Interviewer: The target is a head decoration protein from Candidatus Lambdaproteobacteria: MAGTLGIIENTQTHKTLVADSNYGPVLIKQTITAGNYAAGQVLGRLTASGKLTAYDALAANGSELPVAILLQDADASIADQSALVGFAGVYVELNMIGLSAAGKLDLEARGIYFK

The starting minibinder is: SELEEKMSILRIVLNLLMPPEQAEKFLRLLMSMSEEDRRKIIEAMDEVMQENGMSELLSDDDYDERSIRRILRATLRGIRRIYRRAVEAHRKSQ

Structure prediction before any mutation:
Amino acid sequence: MAGTLGIIENTQTHKTLVADSNYGPVLIKQTITAGNYAAGQVLGRLTASGKLTAYDALAANGSELPVAILLQDADASIADQSALVGFAGVYVELNMIGLSAAGKLDLEARGIYFK
Amino acid sequence: SELEEKMSILRIVLNLLMPPEQAEKFLRLLMSMSEEDRRKIIEAMDEVMQENGMSELLSDDDYDERSIRRILRATLRGIRRIYRRAVEAHRKSQ
Repeated sequence: MAGTLGIIENTQTHKTLVADSNYGPVLIKQTITAGNYAAGQVLGRLTASGKLTAYDALAANGSELPVAILLQDADASIADQSALVGFAGVYVELNMIGLSAAGKLDLEARGIYFK
Repeated sequence: SELEEKMSILRIVLNLLMPPEQAEKFLRLLMSMSEEDRRKIIEAMDEVMQENGMSELLSDDDYDERSIRRILRATLRGIRRIYRRAVEAHRKSQ
């Protein structure tokens, strides 16, 4: 298991999200809330609930700090979803959704790197 | 114009600080405001950028990663405060 690239397939296309198996990824099921998200979405954590939602740099609820990468599609627009999430690891920058230069540096400080 | 030039610089900075969707949301808010309110908000953002070293960072000074992270985080914090002011000003004008 360790050192294996995670290839997350969706429908009719393949998006490689994990770029390197020599470091991470740390993969954990997490509760996703408040939206319909595709694999590759950069996630932040709501302080009040501890659940994950889209990283939103203009927010004030905890999700203004990016903390993780969504690794499978999750439609949590009506009800929360349990989904695979990546933490420490090396990811493919071009396949991320909602990444910014500031967000990238914040993720790098947490051991989440990009190629 | 000077205002248009400042808006162009702000687009570059906002796209460094936040994902494109949020940067565009902020820019659309500014363009929906009166010229007077927009000018005040842009001047406030420019002041935040200067106070936190963001303007110097854009001129390709030699910076290490920790300094870049500090400058971006401090600038974003100030920009968030200004965003909340802009949202409130716009709401009251409706």

Designer: All structures and binding effects here come from computation, not laboratory measurement.

Interviewer: What happens with binder changes Q22K and R69Y?

Designer: Predicted affinity is far lower. Q22, in helix 2, hydrogen-bonds to the backbone of target A57, while R69, in helix 5, rests against target L105. The variant has no reliable bound structure, so either change could be responsible.

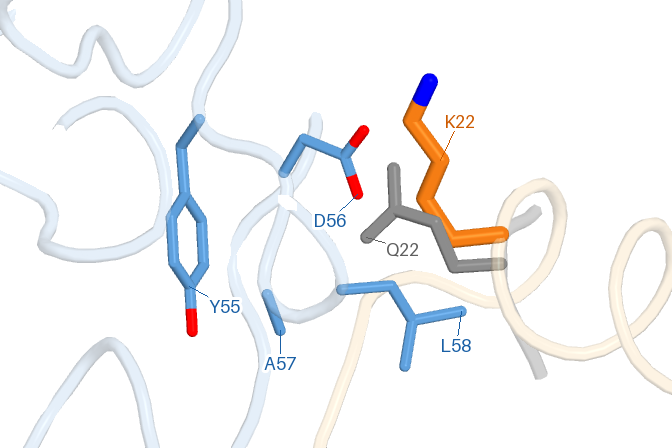
Q22K near target Y55, D56, A57 and L58, with the old side chain gray, the new one orange and target residues blue. Only one of the repeated predictions is pictured each time, with dashes for its possible hydrogen bonds; only those that persist from model to model count as bonds in the text.

Interviewer: What about L17M with L76I?

Designer: They are predicted to diminish binding sharply. L17 in helix 1 and L76 in helix 5 both graze target A57. The replacements stay hydrophobic, yet the complex becomes uncertain, which such light contacts don't explain.

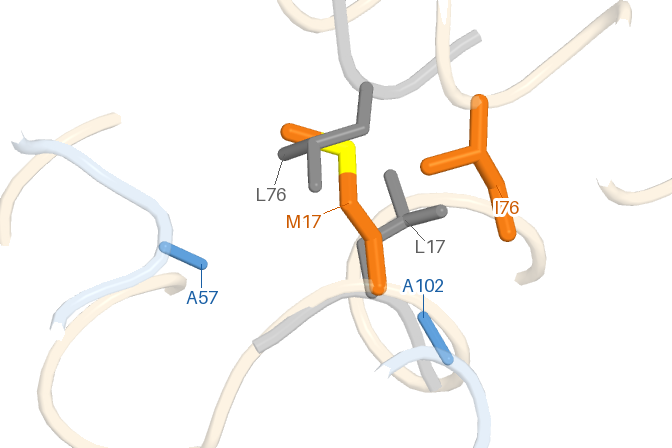
L17M and L76I with target A57 and A102.

Interviewer: And K25R with E51R?

Designer: This pair is predicted to boost binding and becomes the running best. In helix 2, K25 has no lasting target contact, but R25 forms a salt bridge with target D56. Arginine's broad, charged tip suits a carboxylate and plausibly explains the gain. Position 51, in helix 3, makes no stable contact either way, though its contribution isn't separated out.

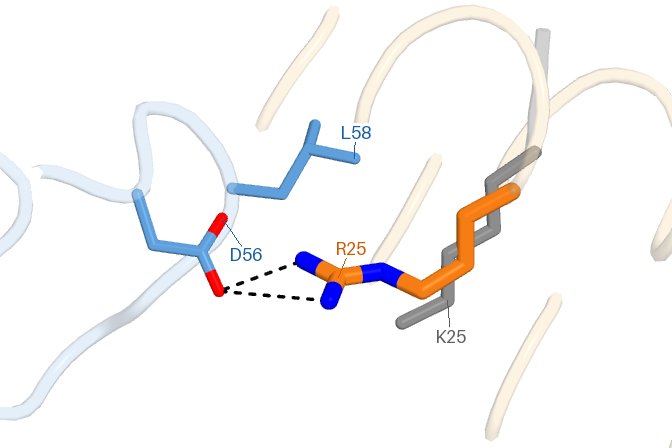
K25R with target D56 and L58.

Interviewer: Suppose R25K is combined with R84K?

Designer: Predicted affinity is lower. The salt bridge to target D56 disappears, and in helix 5, K84 only brushes target A60, where R84 packs. Both changes keep the charge, suggesting that arginine's shape matters at one or both sites.

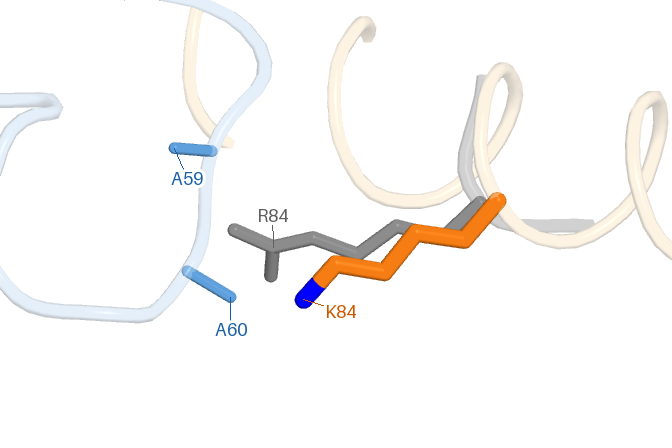
R84K with target A59 and A60.

Interviewer: How do F26H and R80F fare?

Designer: They are predicted to diminish binding greatly. F26, in helix 2, lies against target L58. R80, in helix 5, hydrogen-bonds to target A57's backbone and packs against target E64. Histidine is more polar than phenylalanine, and F80 cannot donate that bond. Either could matter, but the variant's placement is unreliable.

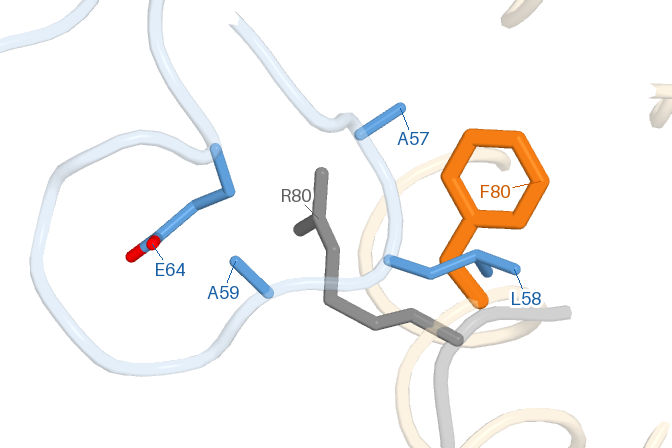
R80F with target A57, L58, A59 and E64.

Interviewer: What does L76Y do alone?

Designer: Predicted affinity is lower, with no trustworthy bound structure. L76 only just reaches target A57, and a bulky aromatic ring may not fit that gap.

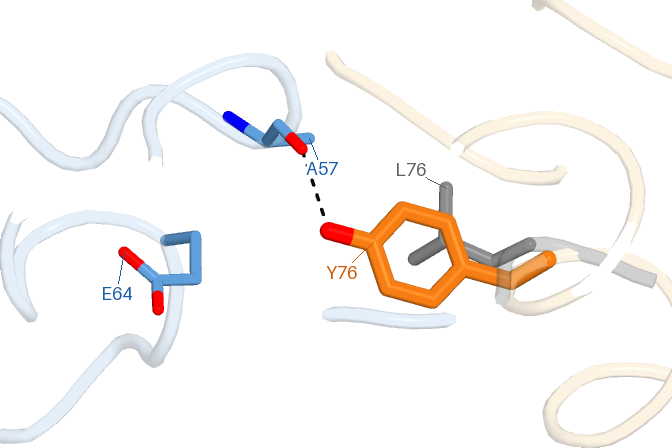
L76Y with target A57 and E64.

Interviewer: And L16W with L17W?

Designer: Predicted affinity is much lower. In helix 1, L16's backbone hydrogen-bonds to the backbone of target A101 and A102, and L17 sits lightly against target Y55, A57, S100 and A102. The tryptophans might crowd this close approach, although their placement is uncertain.

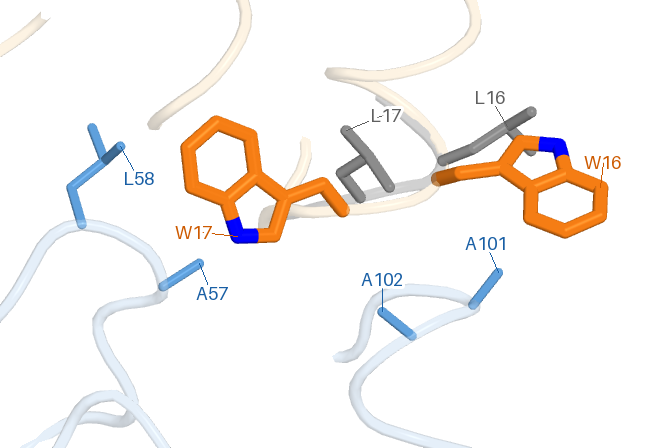
L16W and L17W with target A57, L58, A101 and A102.

Interviewer: What comes of Q22L and R80Y?

Designer: Together they are predicted to diminish binding severely, leaving no dependable complex. In the running best, Q22 hydrogen-bonds to the backbone of target Y55 and A57, and R80 also bonds to A57. Leucine's side chain cannot hydrogen-bond and tyrosine lacks arginine's charge, so either may suit this loop poorly.

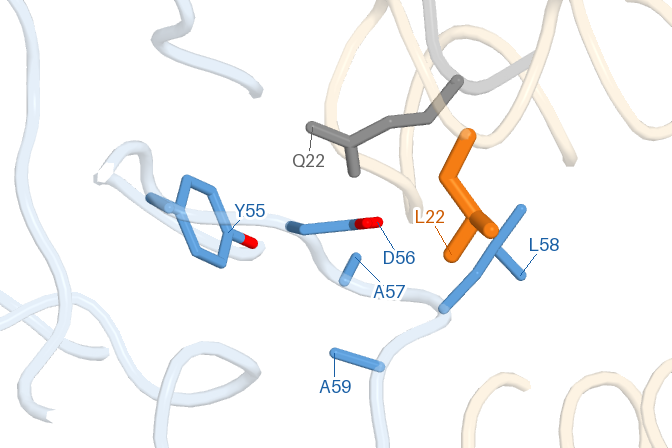
Q22L, laid onto the earlier design's pose, with target Y55, D56, A57, L58 and A59.

Interviewer: What about L16A?

Designer: Predicted affinity is essentially unchanged, and the running best keeps leucine. Alanine retains the backbone bond to target A102, though not to A101. This position seems to work mainly through its backbone.

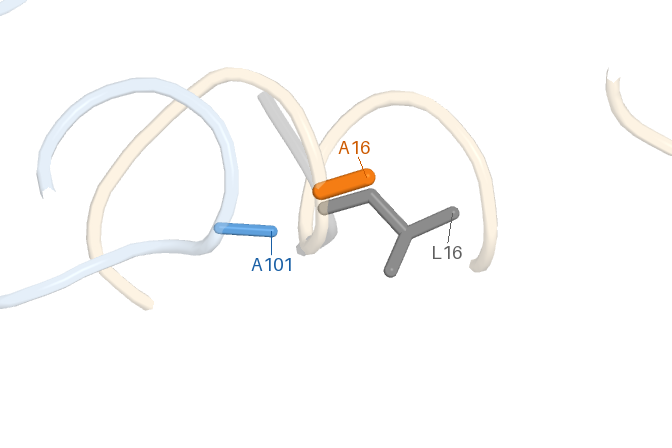
L16A with target A101.

Interviewer: How about L17I with R84K?

Designer: The variant is predicted to diminish binding. I17 keeps leucine's light contacts, but K84 again loosens against target A60, and binder Q22 loses its bond to target Y55's backbone. Both variants containing R84K fall behind, which casts suspicion on it without isolating it.

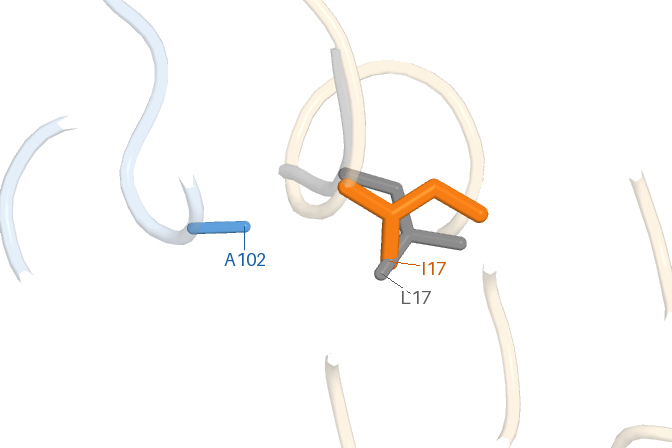
L17I with target A102.

Interviewer: What does Q22S do?

Designer: Predicted affinity is far higher, and this becomes the running best, retaining R25 and R51. Serine gives up glutamine's bonds to the backbone of target Y55 and A57, instead hydrogen-bonding to target D56 and packing against L58. Elsewhere, binder L16 now packs against target A101, and binder R80 gains a bond to target E64's backbone. A small polar side chain may let the surfaces settle closer, something lysine and leucine would not offer.

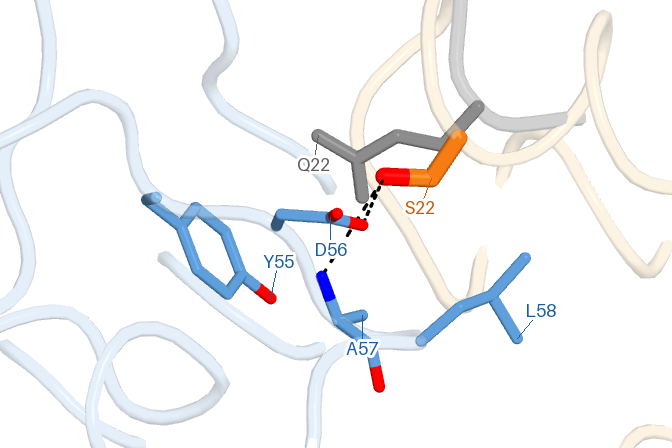
Q22S with target Y55, D56, A57 and L58.

Interviewer: And R80K with Y83M?

Designer: They are predicted to diminish binding heavily, and the complex is no longer well defined. R80 bonds to the backbone of both target A57 and E64, a span lysine may struggle to match. Y83, also in helix 5, covers target L58 with a ring that methionine lacks. Either loss could contribute.

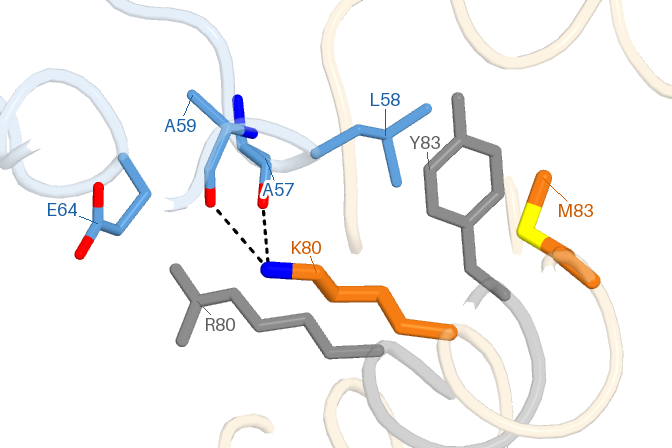
R80K and Y83M with target A57, L58, A59 and E64.

Interviewer: What follows from P20V and F26W?

Designer: Predicted affinity is far lower. W26 packs against target L58, which F26 now merely skims, but V20 loses proline's contact with target G98. Proline may help shape the start of helix 2, or tryptophan may be too bulky. The added packing does not rescue the pair.

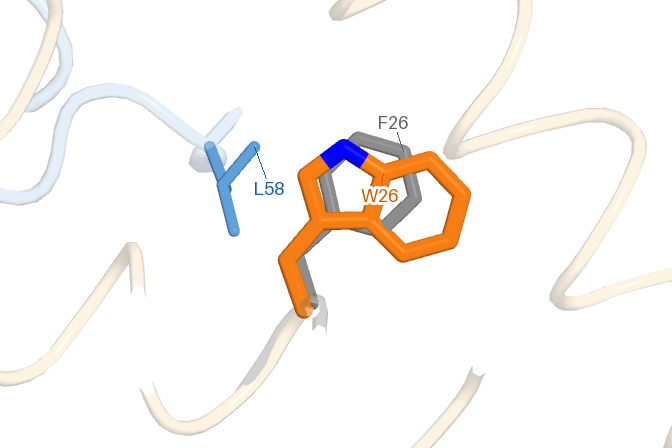
F26W with target L58.

Interviewer: What about N15D with I68L?

Designer: Predicted affinity holds about level, so neither is kept. In helix 1, position 15 grazes target S100 with either side chain. In helix 5, L68 packs more fully against target L105 than isoleucine does, without a net benefit for the pair.

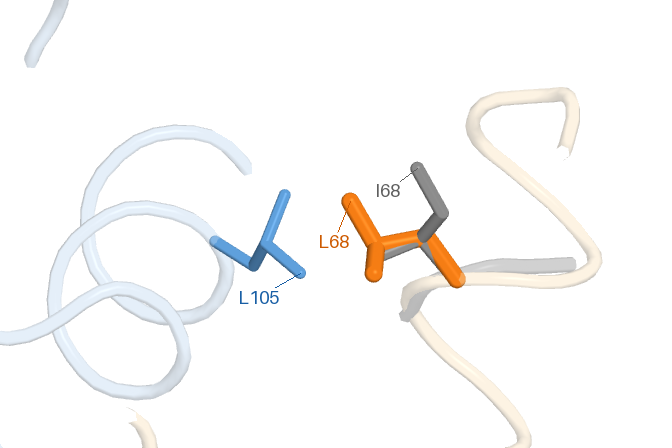
I68L with target L105.

Interviewer: And R28N?

Designer: It is predicted to diminish binding. Neither residue at this helix 2 position holds a target contact, so contacts don't explain it. Asparagine's weaker helix preference or the lost charge might.

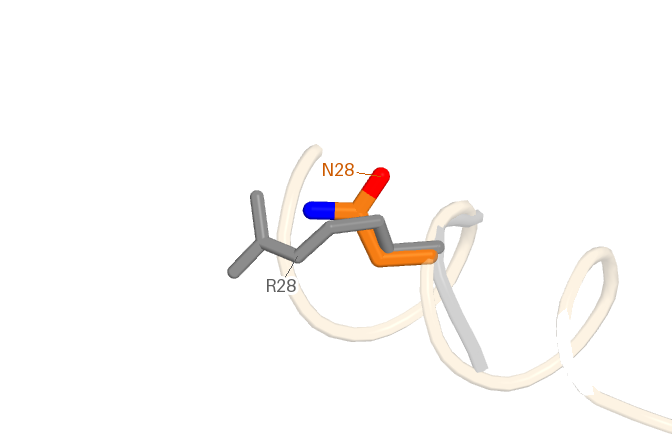
R28N, with no target residue close enough to be drawn.

Interviewer: How do P19L and E21A turn out?

Designer: Predicted affinity is much lower, with no convincing bound arrangement. P19, in the loop before helix 2, nestles against target Y55 and G98, whereas E21, within that helix, has no persistent contact. Losing proline's rigid ring is the likelier cause, but that remains an inference.

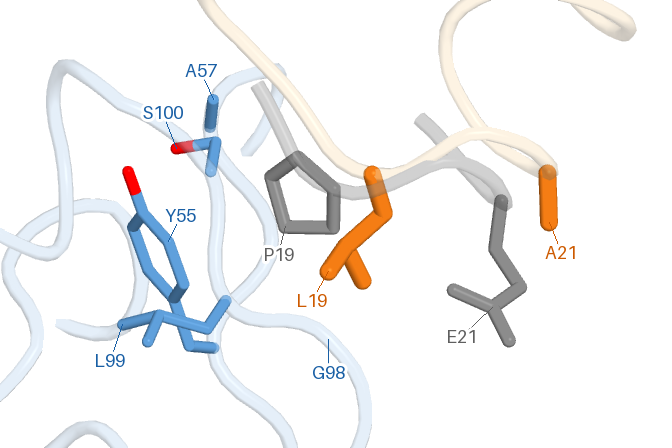
P19L and E21A with target Y55, A57, G98, L99 and S100.

Interviewer: Which design comes out best, and what does this target want?

Designer: The design carrying Q22S, K25R and E51R has far higher predicted affinity than the start and a confidently modelled interface: SELEEKMSILRIVLNLLMPPESAERFLRLLMSMSEEDRRKIIEAMDEVMQRNGMSELLSDDDYDERSIRRILRATLRGIRRIYRRAVEAHRKSQ

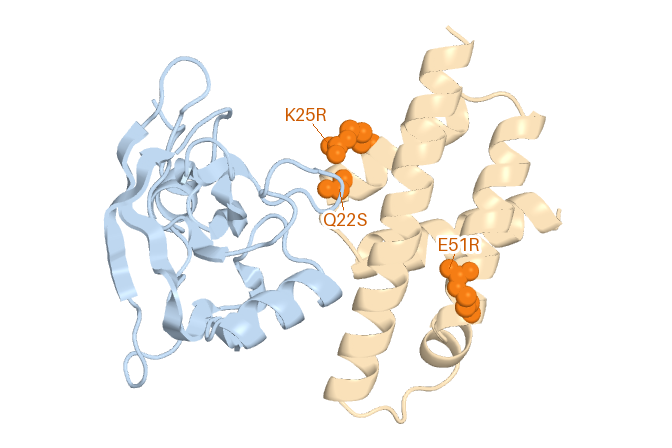
The final complex, with the target pale blue, the binder pale orange and side chains that differ from the start as orange spheres.

Designer: Along the target's Y55 to E64 stretch, the predictions favor a small hydrogen-bonding serine at binder position 22 and arginine at 25, both engaging target D56. They also favor arginine at 80 for the backbone of target A57 and E64, and probably at 84. Binder M18 and Y83 give target L58 hydrophobic cover, and L76 fits against target A57.

Binder prolines 19 and 20 meet target G98, with P19 also against Y55. At target A101 and A102, binder position 16 supplies backbone bonds and tolerates alanine, while L72 adds hydrophobic packing. Binder R73 forms a salt bridge with target D106.

The predictions argue against tyrosine at binder position 76 and asparagine at 28. More tentatively, since these changes come in pairs, they discourage tryptophans at 16 and 17, lysine or leucine at 22, and replacing F26, R80 or either proline.